# A two-helix minibinder against a Treponema MarR family regulator

The starting design is a 68-residue minibinder whose two helices lie against a largely helical surface of its target, a DNA-binding transcriptional regulator of the MarR family from Treponema.

Target sequence: MKLLQEMATLSQLAVMQKEIFYERLKPVVKKYRMKKSEVILLFLLHLNPSLKTAKEICRISELKRGNVSILVEALTLRGFIRQETVLSDRRSRNLYLTDKANALIEEFEDEMEKMHNDMLAGISKEELELCTGVFKKISENVEKHSSKNKKNKSEEEGNSYNEESD

Starting design: SESLLEKLFEAFADFFREVNEFEDEFEEEAKREGNPEEGEKKGFFAAELVVLFYADKINELVQELLKQ

This is the structural model for those sequences.
């Protein structure tokens, strides 16, 4: 119960952060007459050059492969992205930002930096490091407990260990 | 509800794993380019995008659990 309430608090903060992110995205979306998802895809390519294929973008963005393909084609047609066939796997295409994307990326990065500074205002570096350390420990416990829980459950099913009810 | 709780824990584990992998990639790139401040900034932006992608999934699971 207590852990669920802490997770609920964290999830609500994440939703609030998402709402602020979208508000900061609006000026760029309007100026360039683009979809939010198109701007986000361009920013993903900017932030992580290792994300070069639609498959990799789908993995991290939770977008369906067909939707990413539509976005990539639209951005290619408008000249923000170019595509190159991967020689070792002709089913895959590497995606590259073009110079046309530079101004958009720079403007959105400026908005992201302002949002970052606003969200962290009044928080010391020491406080942030303590918070990050706590979340890292929680992450480790969640992963360890999940794997251990599945393993223990299959091996000790005959024990009277019981998670019922009320 | 055990299934929902397990799904919620798995979603959190996936979220933290993706954040760590994404940040690790930026950290390595920054070391190669000798620009640690730019790498740290890009890492924060990448973490914010991962939050964006997982926020709805995690919140939906939490809301389903709270209805029970």
């Amino acid at each position: 119960m207590k852990l669920l309430q802490e997770m609920a608090t964290l999830s609500q903060l994440a939703v609030m952060q998402k709402e602020i992110f979208y508000e900061r995205l609006k000026p760029v979306v309007k100026k360039y007459r683009m979809k939010k998802s198109e701007v986000i895809l361009l920013f993903l390519l900017h932030l992580n050059p290792s994300l070069k294929t639609a498959k990799e973008i789908c993995r991290i963005s939770e977008l369906k492969r067909g939707n990413v393909s539509i976005l990539v084609e639209a951005l290619t047609l408008r000249g923000f992205i170019r595509q190159e066939t991967v020689l070792s796997d002709r089913r895959s295409r590497n995606l590259y930002l073009t110079d046309k994307a530079n101004a958009l990326i720079e403007e959105f990065e400026d908005e992201m930096e302002k949002m970052h500074n606003d969200m962290l205002a009044g928080i010391s570096k020491e406080e942030l490091e303590l918070c990050t350390g706590v979340f890292k420990k929680i992450s480790e416990n969640v992963e360890k407990h999940s794997s251990k829980n599945k393993k223990n459950k299959s091996e000790e099913e005959g024990n009277s260990y019981n998670e019922e009810s009320d | 509800s055990e299934s929902l709780l397990e799904k919620l824990f798995e979603a959190f584990a996936d979220f933290f794993r993706e954040v760590n992998e994404f940040e690790d990639e930026f950290e390595e790139e920054a070391k190669r380019e000798g620009n640690p401040e730019e790498g740290e900034k890009k890492g924060f932006f990448a973490a914010e995008l991962v939050v964006l992608f997982y926020a709805d999934k995690i919140n939906e699971l939490v809301q389903e659990l709270l209805k029970q």

On the binder's first helix, L8, F9 and F12 gather around target M7, while F22 and F26 lie near target N48. On the second, F45 rests among target F43, L47, E109, M112 and E113; L49, L52 and F53 cover a hydrophobic patch that includes target F21, I40 and L44; and D56 forms a salt bridge with target K18.

All structures, and whether each change helps or harms binding, are computed predictions that no experiment has checked. Each design is made from and compared with the best so far, called the reference, which is initially the starting design.

## 1. E25Y and E48K

With E25Y and E48K, the modelled interface is about as good as before. In the first helix, tyrosine 25 trades a hydrogen bond to target N48 for packing against target P49. In the second, lysine 48 keeps the glutamate's contacts with target M112 and M115 and reaches M119, while binder K41 gains a salt bridge to target E113. Gains and losses may cancel, and neither mutation is kept.

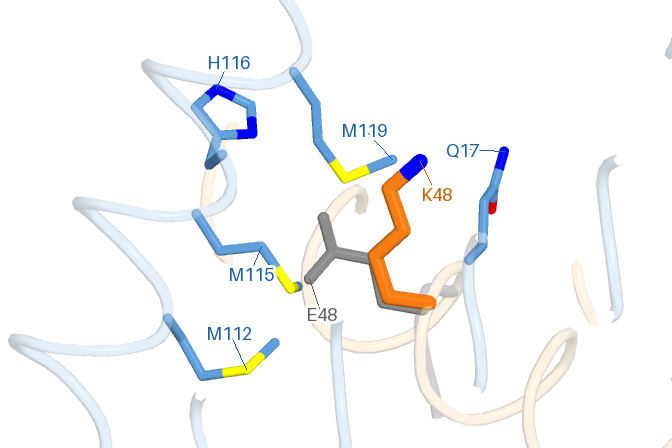
E48K beside target M112, M115 and M119, with the old side chain in gray, the new one in orange and target residues in blue. These views use one predicted model apiece and draw its polar contacts as dashes; a bond that most other predictions lack is treated as absent in the text.

## 2. E10Q and F26Y

The first-helix pair E10Q and F26Y is predicted to leave the stability of the complex essentially unchanged. Glutamine 10 only grazes target K148. Tyrosine 26 stays against target L47 and hydrogen bonds to the backbone of L47 and N48, which may merely repay the cost of taking its hydroxyl out of water. The starting design remains the reference.

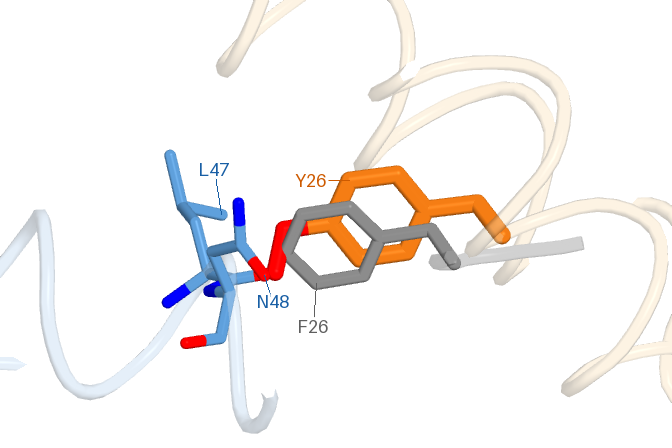
F26Y with target L47 and N48.

## 3. F44R, L52A and Q63M

Together, F44R, L52A and Q63M in the second helix are predicted to stabilize the complex. Arginine 44 preserves the phenylalanine's packing against target H116, adding a hydrogen bond to it and a salt bridge to target E113. Alanine 52 still meets target K18 and F21 but no longer reaches Y22 or I40. Methionine 63 settles against target Q12, which the glutamine only brushed, and binder E48 gains hydrogen bonds to target Q17 and H116.

Charge pairing at position 44 is a plausible source of the benefit, although no mutation is isolated. All three enter the new reference.

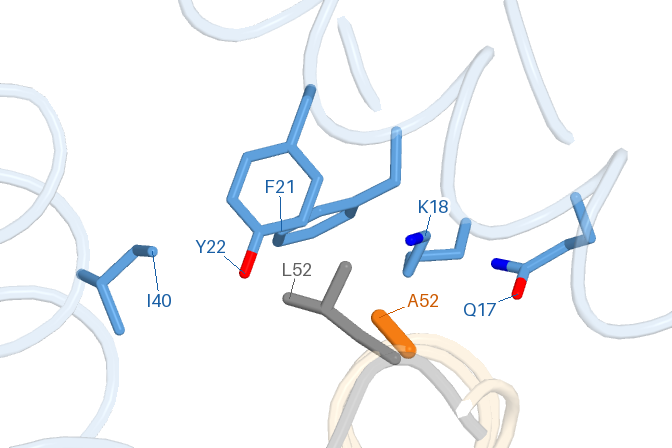
L52A with target K18, F21, Y22 and I40.

## 4. A52Q and L66V

The modelled interface deteriorates sharply with A52Q and L66V. In the reference, binder A52 sits against target K18 and F21, and L66, near the binder's C terminus, touches target L4. The mutant cannot be placed reliably on the target, so its contacts are unknown. Either a polar amide in the central patch or a shorter side chain at the end could be responsible, and both are discarded.

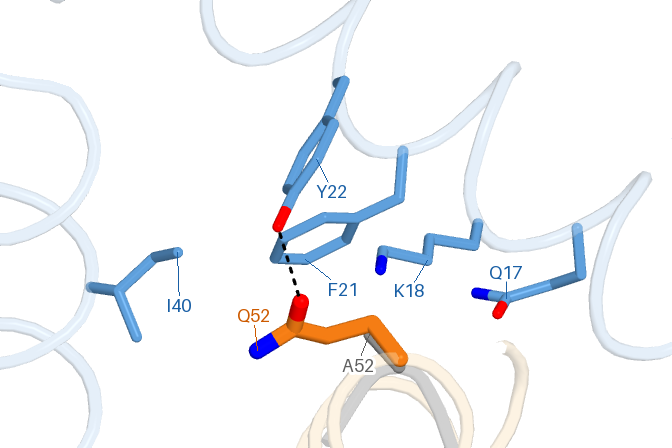
A52Q among target Q17, K18, F21, Y22 and I40.

## 5. F45K

On its own, F45K is predicted to destabilize the complex. The reference phenylalanine lies against target F43, L47 and M112, with E109 and E113 alongside. Lysine might seem suited to those glutamates, but no dependable binding arrangement emerges. The site probably needs a nonpolar ring more than a complementary charge, and F45 is retained.

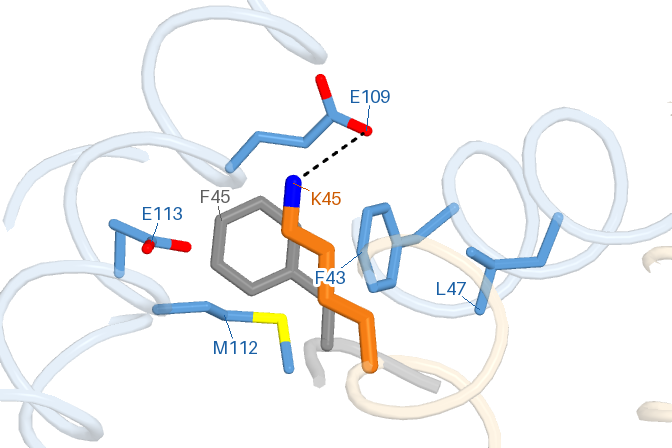
F45K with target F43, L47, E109, M112 and E113.

## 6. S3T and E10D

The conservative mutations S3T and E10D make no appreciable difference to the modelled interface. Binder position 3 has no lasting contact as either serine or threonine. Aspartate 10 gains a hydrogen bond to target S146, but such a peripheral bond probably competes with water and adds little. The reference is unchanged.

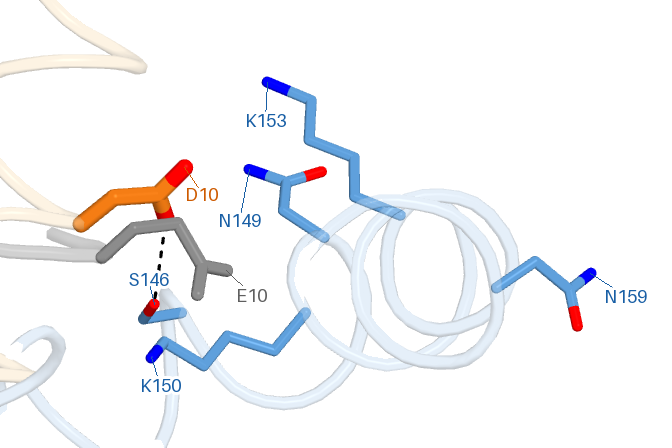
E10D near target S146, N149 and K150.

## 7. A52Q

Introduced alone, A52Q is predicted to destabilize the complex severely. Again the binder finds no well-defined position, so this mutation suffices for a loss like that of design 4, without L66V. Since the starting design accommodates leucine here, size is unlikely to be the whole explanation. More probably, an amide is poorly tolerated against target F21 and the aliphatic stem of K18. Alanine stays.

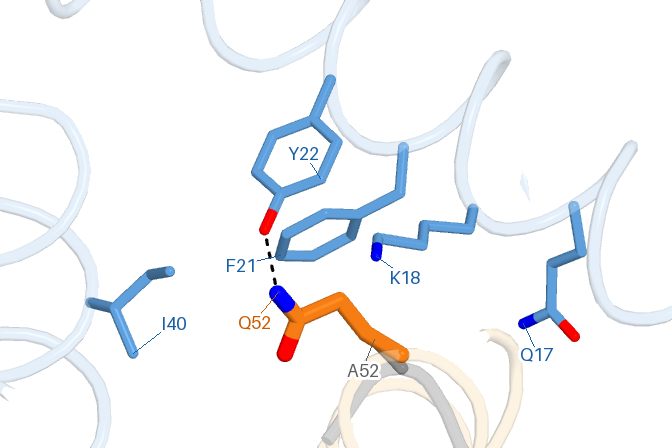
A52Q facing target K18 and F21, with Y22 and I40 nearby.

## 8. V51L and A55G

When V51L and A55G are combined, the modelled interface deteriorates greatly. In the reference, binder V51 meets target A14 and Q17, and binder A55 meets target A14, V15 and K18. No trustworthy structure is available for the mutant complex. Leucine may crowd these closely apposed helices, while glycine removes a packing methyl group and tends to weaken a helix. The effects cannot be separated, and neither mutation is adopted.

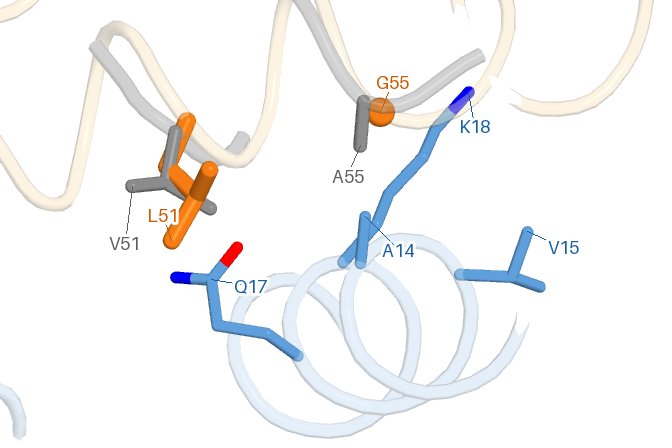
V51L and A55G opposite target A14, V15, Q17 and K18.

## 9. A52N and L66G

Pairing A52N with L66G is predicted to destabilize the complex strongly. The binder's placement becomes too uncertain to assign contacts. Asparagine beside target K18 and F21 would fit the apparent intolerance of amides at position 52, but glycine also removes the side chain that touches target L4, so the cause may be shared. Design 3 remains the reference.

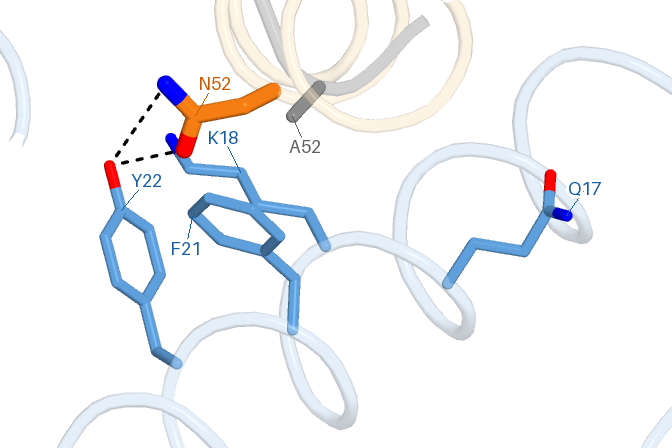
A52N with target Q17, K18, F21 and Y22.

## 10. L65I

The modelled interface improves with L65I, near the end of the second helix. Leucine touches target L4, whereas isoleucine has no persistent target contact. Instead, binder L5 now lies against target L3 and L4, and binder L8 also reaches target L4. Farther along, binder F16, E18 and F22 lose contact with target S139, I60 and N48, respectively.

The benefit therefore appears indirect, perhaps because the differently branched side chain lets the first helix settle against the target's N terminus. L65I is carried forward.

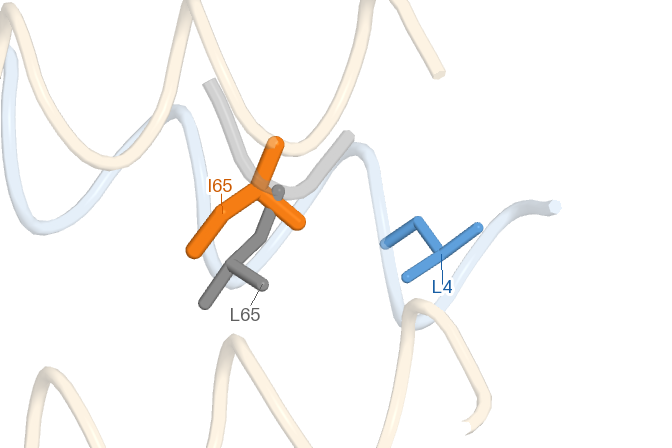
L65I and target L4.

## 11. F9K

The single mutation F9K is predicted to destabilize the complex markedly. Phenylalanine 9 bridges target L3 and M7 on one side and I138 and V142 on the other, while lysine only skims L3 and M7. The contacts just acquired by binder L5 and L8 also disappear. A flexible, charged side chain seems unable to hold this hydrophobic cluster together, and the reference keeps F9.

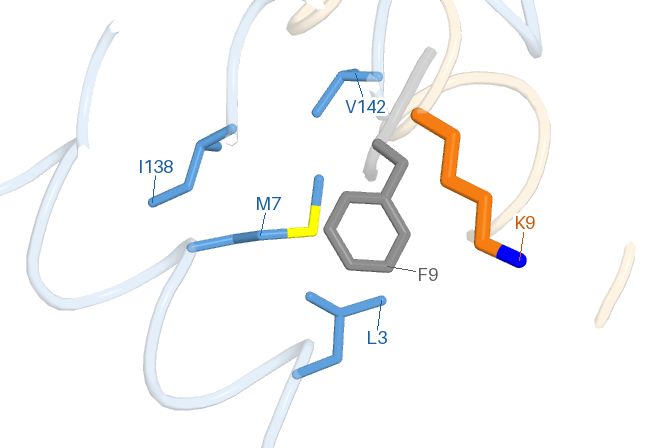
F9K among target L3, M7, I138 and V142.

## 12. F45Y

With F45Y, the modelled interface deteriorates substantially. The ring keeps its target neighbours, and tyrosine even adds a hydrogen bond to target E113, so the local contacts do not explain the loss. Elsewhere, binder F16 and E48 gain packing, but binder L5, L8 and F9 lose contact with target L3, L4 and I138, respectively. The hydroxyl may be costly to bury or may shift the whole binder. It is not kept.

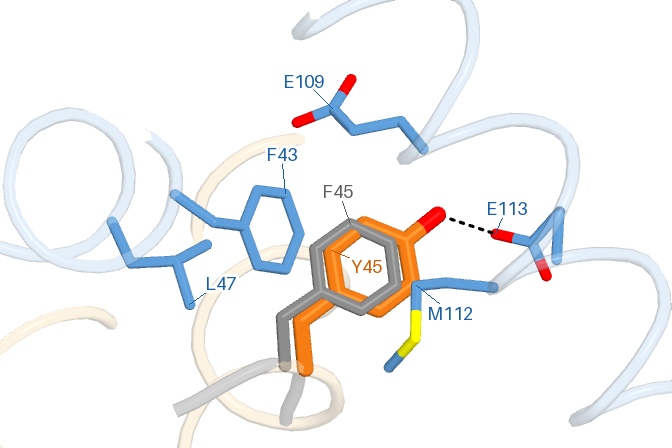
F45Y with target F43, L47, E109, M112 and E113.

## 13. Y54K and N59H

The second-helix mutations Y54K and N59H are predicted to stabilize the complex. Tyrosine 54 has only glancing contacts with target R59, I60 and E62; lysine retains just the one with E62, whose charge it complements. Histidine 59 preserves the asparagine's hydrogen bond to target S11 and its packing against S11 and V15, and extends both kinds of interaction to target Q12. Binder F22 also gains contact with target R59.

The histidine makes the more visible change, but the credit belongs to the pair, and this design becomes the reference.

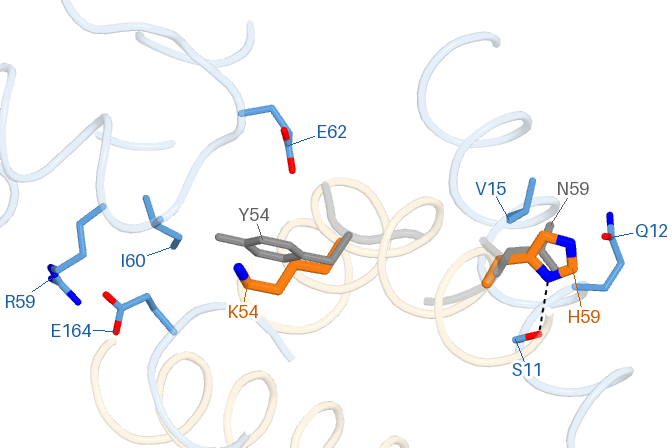
N59H with target S11, Q12 and V15, and Y54K with target R59, I60 and E62.

## 14. F45Y and A55M

Combining F45Y with A55M makes the modelled interface deteriorate severely. Tyrosine again hydrogen bonds to target E113. Methionine 55 touches target S11 and A14, giving up the alanine's contacts with V15 and K18, and binder F12 loses target L10 and S11. The longer side chain may displace its neighbours, but F45Y is already damaging alone, so the share due to A55M is uncertain. Both are dropped.

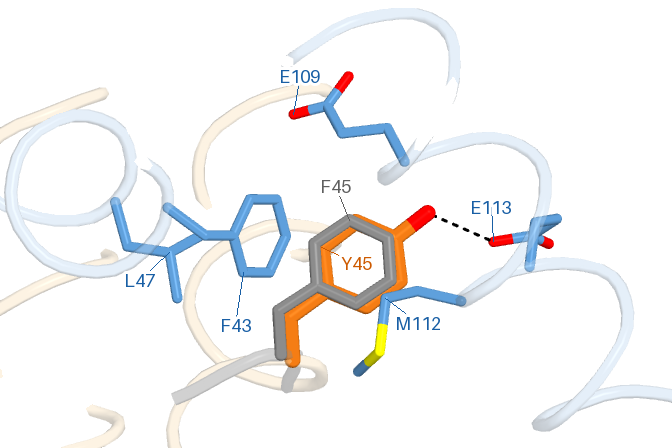
F45Y surrounded by target F43, L47, E109, M112 and E113.

## 15. K42E

The charge reversal K42E is predicted to destabilize the complex. Either side chain rests against target L47, but glutamate places a negative charge near target E109, which already has binder E38 close by. Binder E29 also loses its packing against target S50. Electrostatic repulsion is the likely explanation, and lysine is retained.

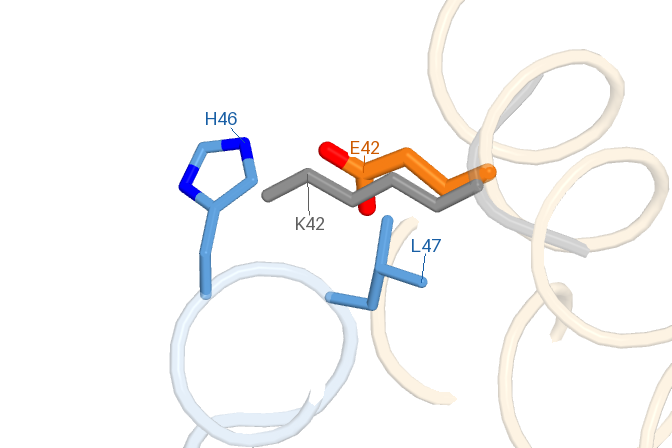
K42E beside target H46 and L47.

## 16. E29T

The modelled interface neither improves nor deteriorates noticeably with E29T. From the first helix, glutamate 29 contacts the target loop at N48 and S50 and hydrogen bonds to S50, whereas the shorter threonine touches only N48. The bond thus appears dispensable, and the reference stands.

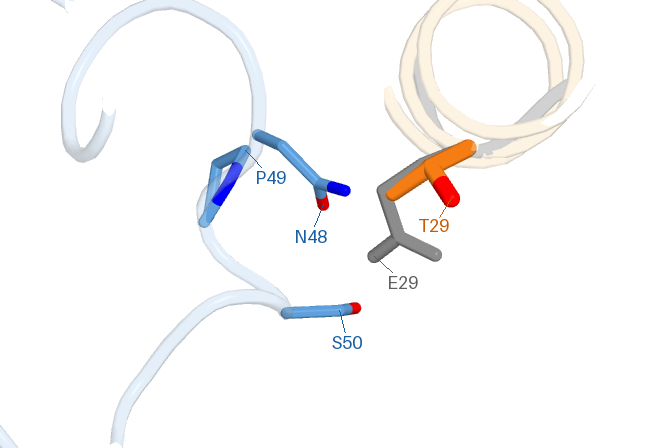
E29T against target N48, P49 and S50.

## 17. A13V, A52V and K54Q

Taken together, A13V, A52V and K54Q leave the predicted stability about level. Valine 13 gains packing against target S139 and V142, valine 52 reaches target Y22 as well as K18 and F21, and glutamine 54 remains at the fringe of target E62. Binder R17 gains a salt bridge to target E143, while binder E48 and V51 lose contacts with target Q17, and E48 also with target M115.

Position 52 seems to tolerate another small nonpolar residue, although compensation among the mutations is possible. None is carried forward.

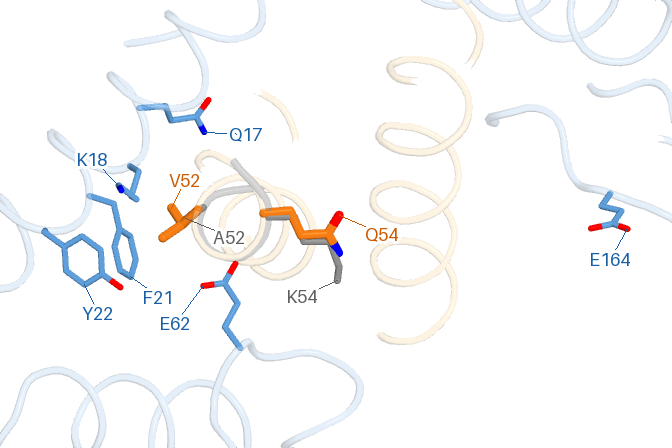
A52V with target K18, F21 and Y22, and K54Q with target E62.

## 18. F45Y, V51T and F53L

The combination of F45Y, V51T and F53L is predicted to destabilize the complex. Tyrosine 45 hydrogen bonds to target E113 but no longer packs against it. Threonine 51 only brushes target A14 and Q17, where valine sits closely, and leucine 53 keeps the ring's contacts with target I40, I60 and S61. Binder E25 exchanges its salt bridge with target R59 for a hydrogen bond to target N48, and binder L49 loses target F43.

The loss is smaller than in the other F45Y designs, for reasons the contacts leave unclear. The reference is retained.

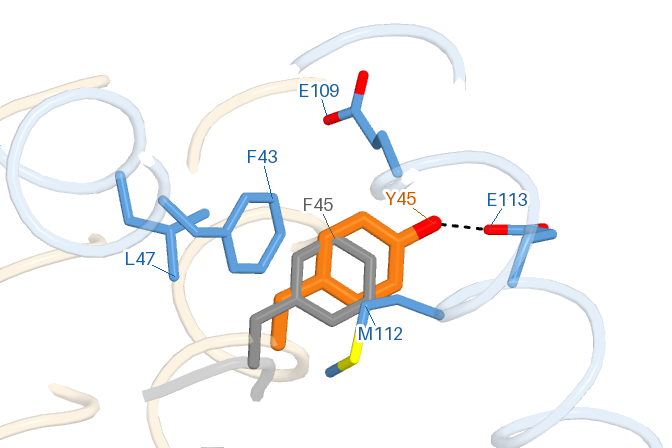
F45Y next to target F43, L47, E109, M112 and E113.

## The final design and what the target favors

The best design overall is design 13, which carries F44R, L52A, Y54K, N59H, Q63M and L65I. Its interface is modelled with confidence, and its complex is predicted to be far more stable than that of the starting design.

Final design: SESLLEKLFEAFADFFREVNEFEDEFEEEAKREGNPEEGEKKGRFAAELVVAFKADKIHELVMEILKQ

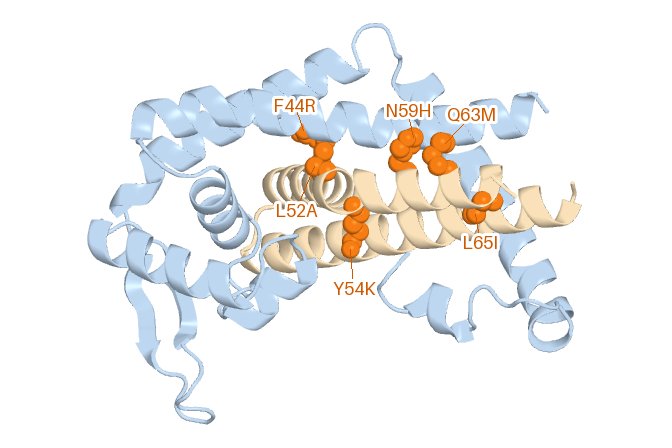
The whole final complex, with the target in pale blue, the binder in pale orange and side chains that differ from the start as orange spheres.

The predictions favor phenylalanine at binder position 9, against target M7, I138 and V142, and at position 45, against target F43, L47 and M112. Along the target helix from A14 to F21, they favor compact nonpolar residues: valine at binder position 51, alanine or possibly valine at 52, and alanine at 55, although the evidence for 51 and 55 comes only from combined mutations. Binder L49 and F53 extend this hydrophobic face, and isoleucine is preferred to leucine at 65, apparently through an indirect effect.

Around this core, the favored designs match the target's polar groups, with binder R44 at target E113, binder D56 at target K18 and binder H59 at target S11 and Q12, though none of these is tested alone. Adding or removing peripheral hydrogen bonds changes little. The predictions argue against lysine at binder position 9 or 45, tyrosine at 45 despite its extra hydrogen bond, an amide at 52, and a negative charge at 42 beside target E109.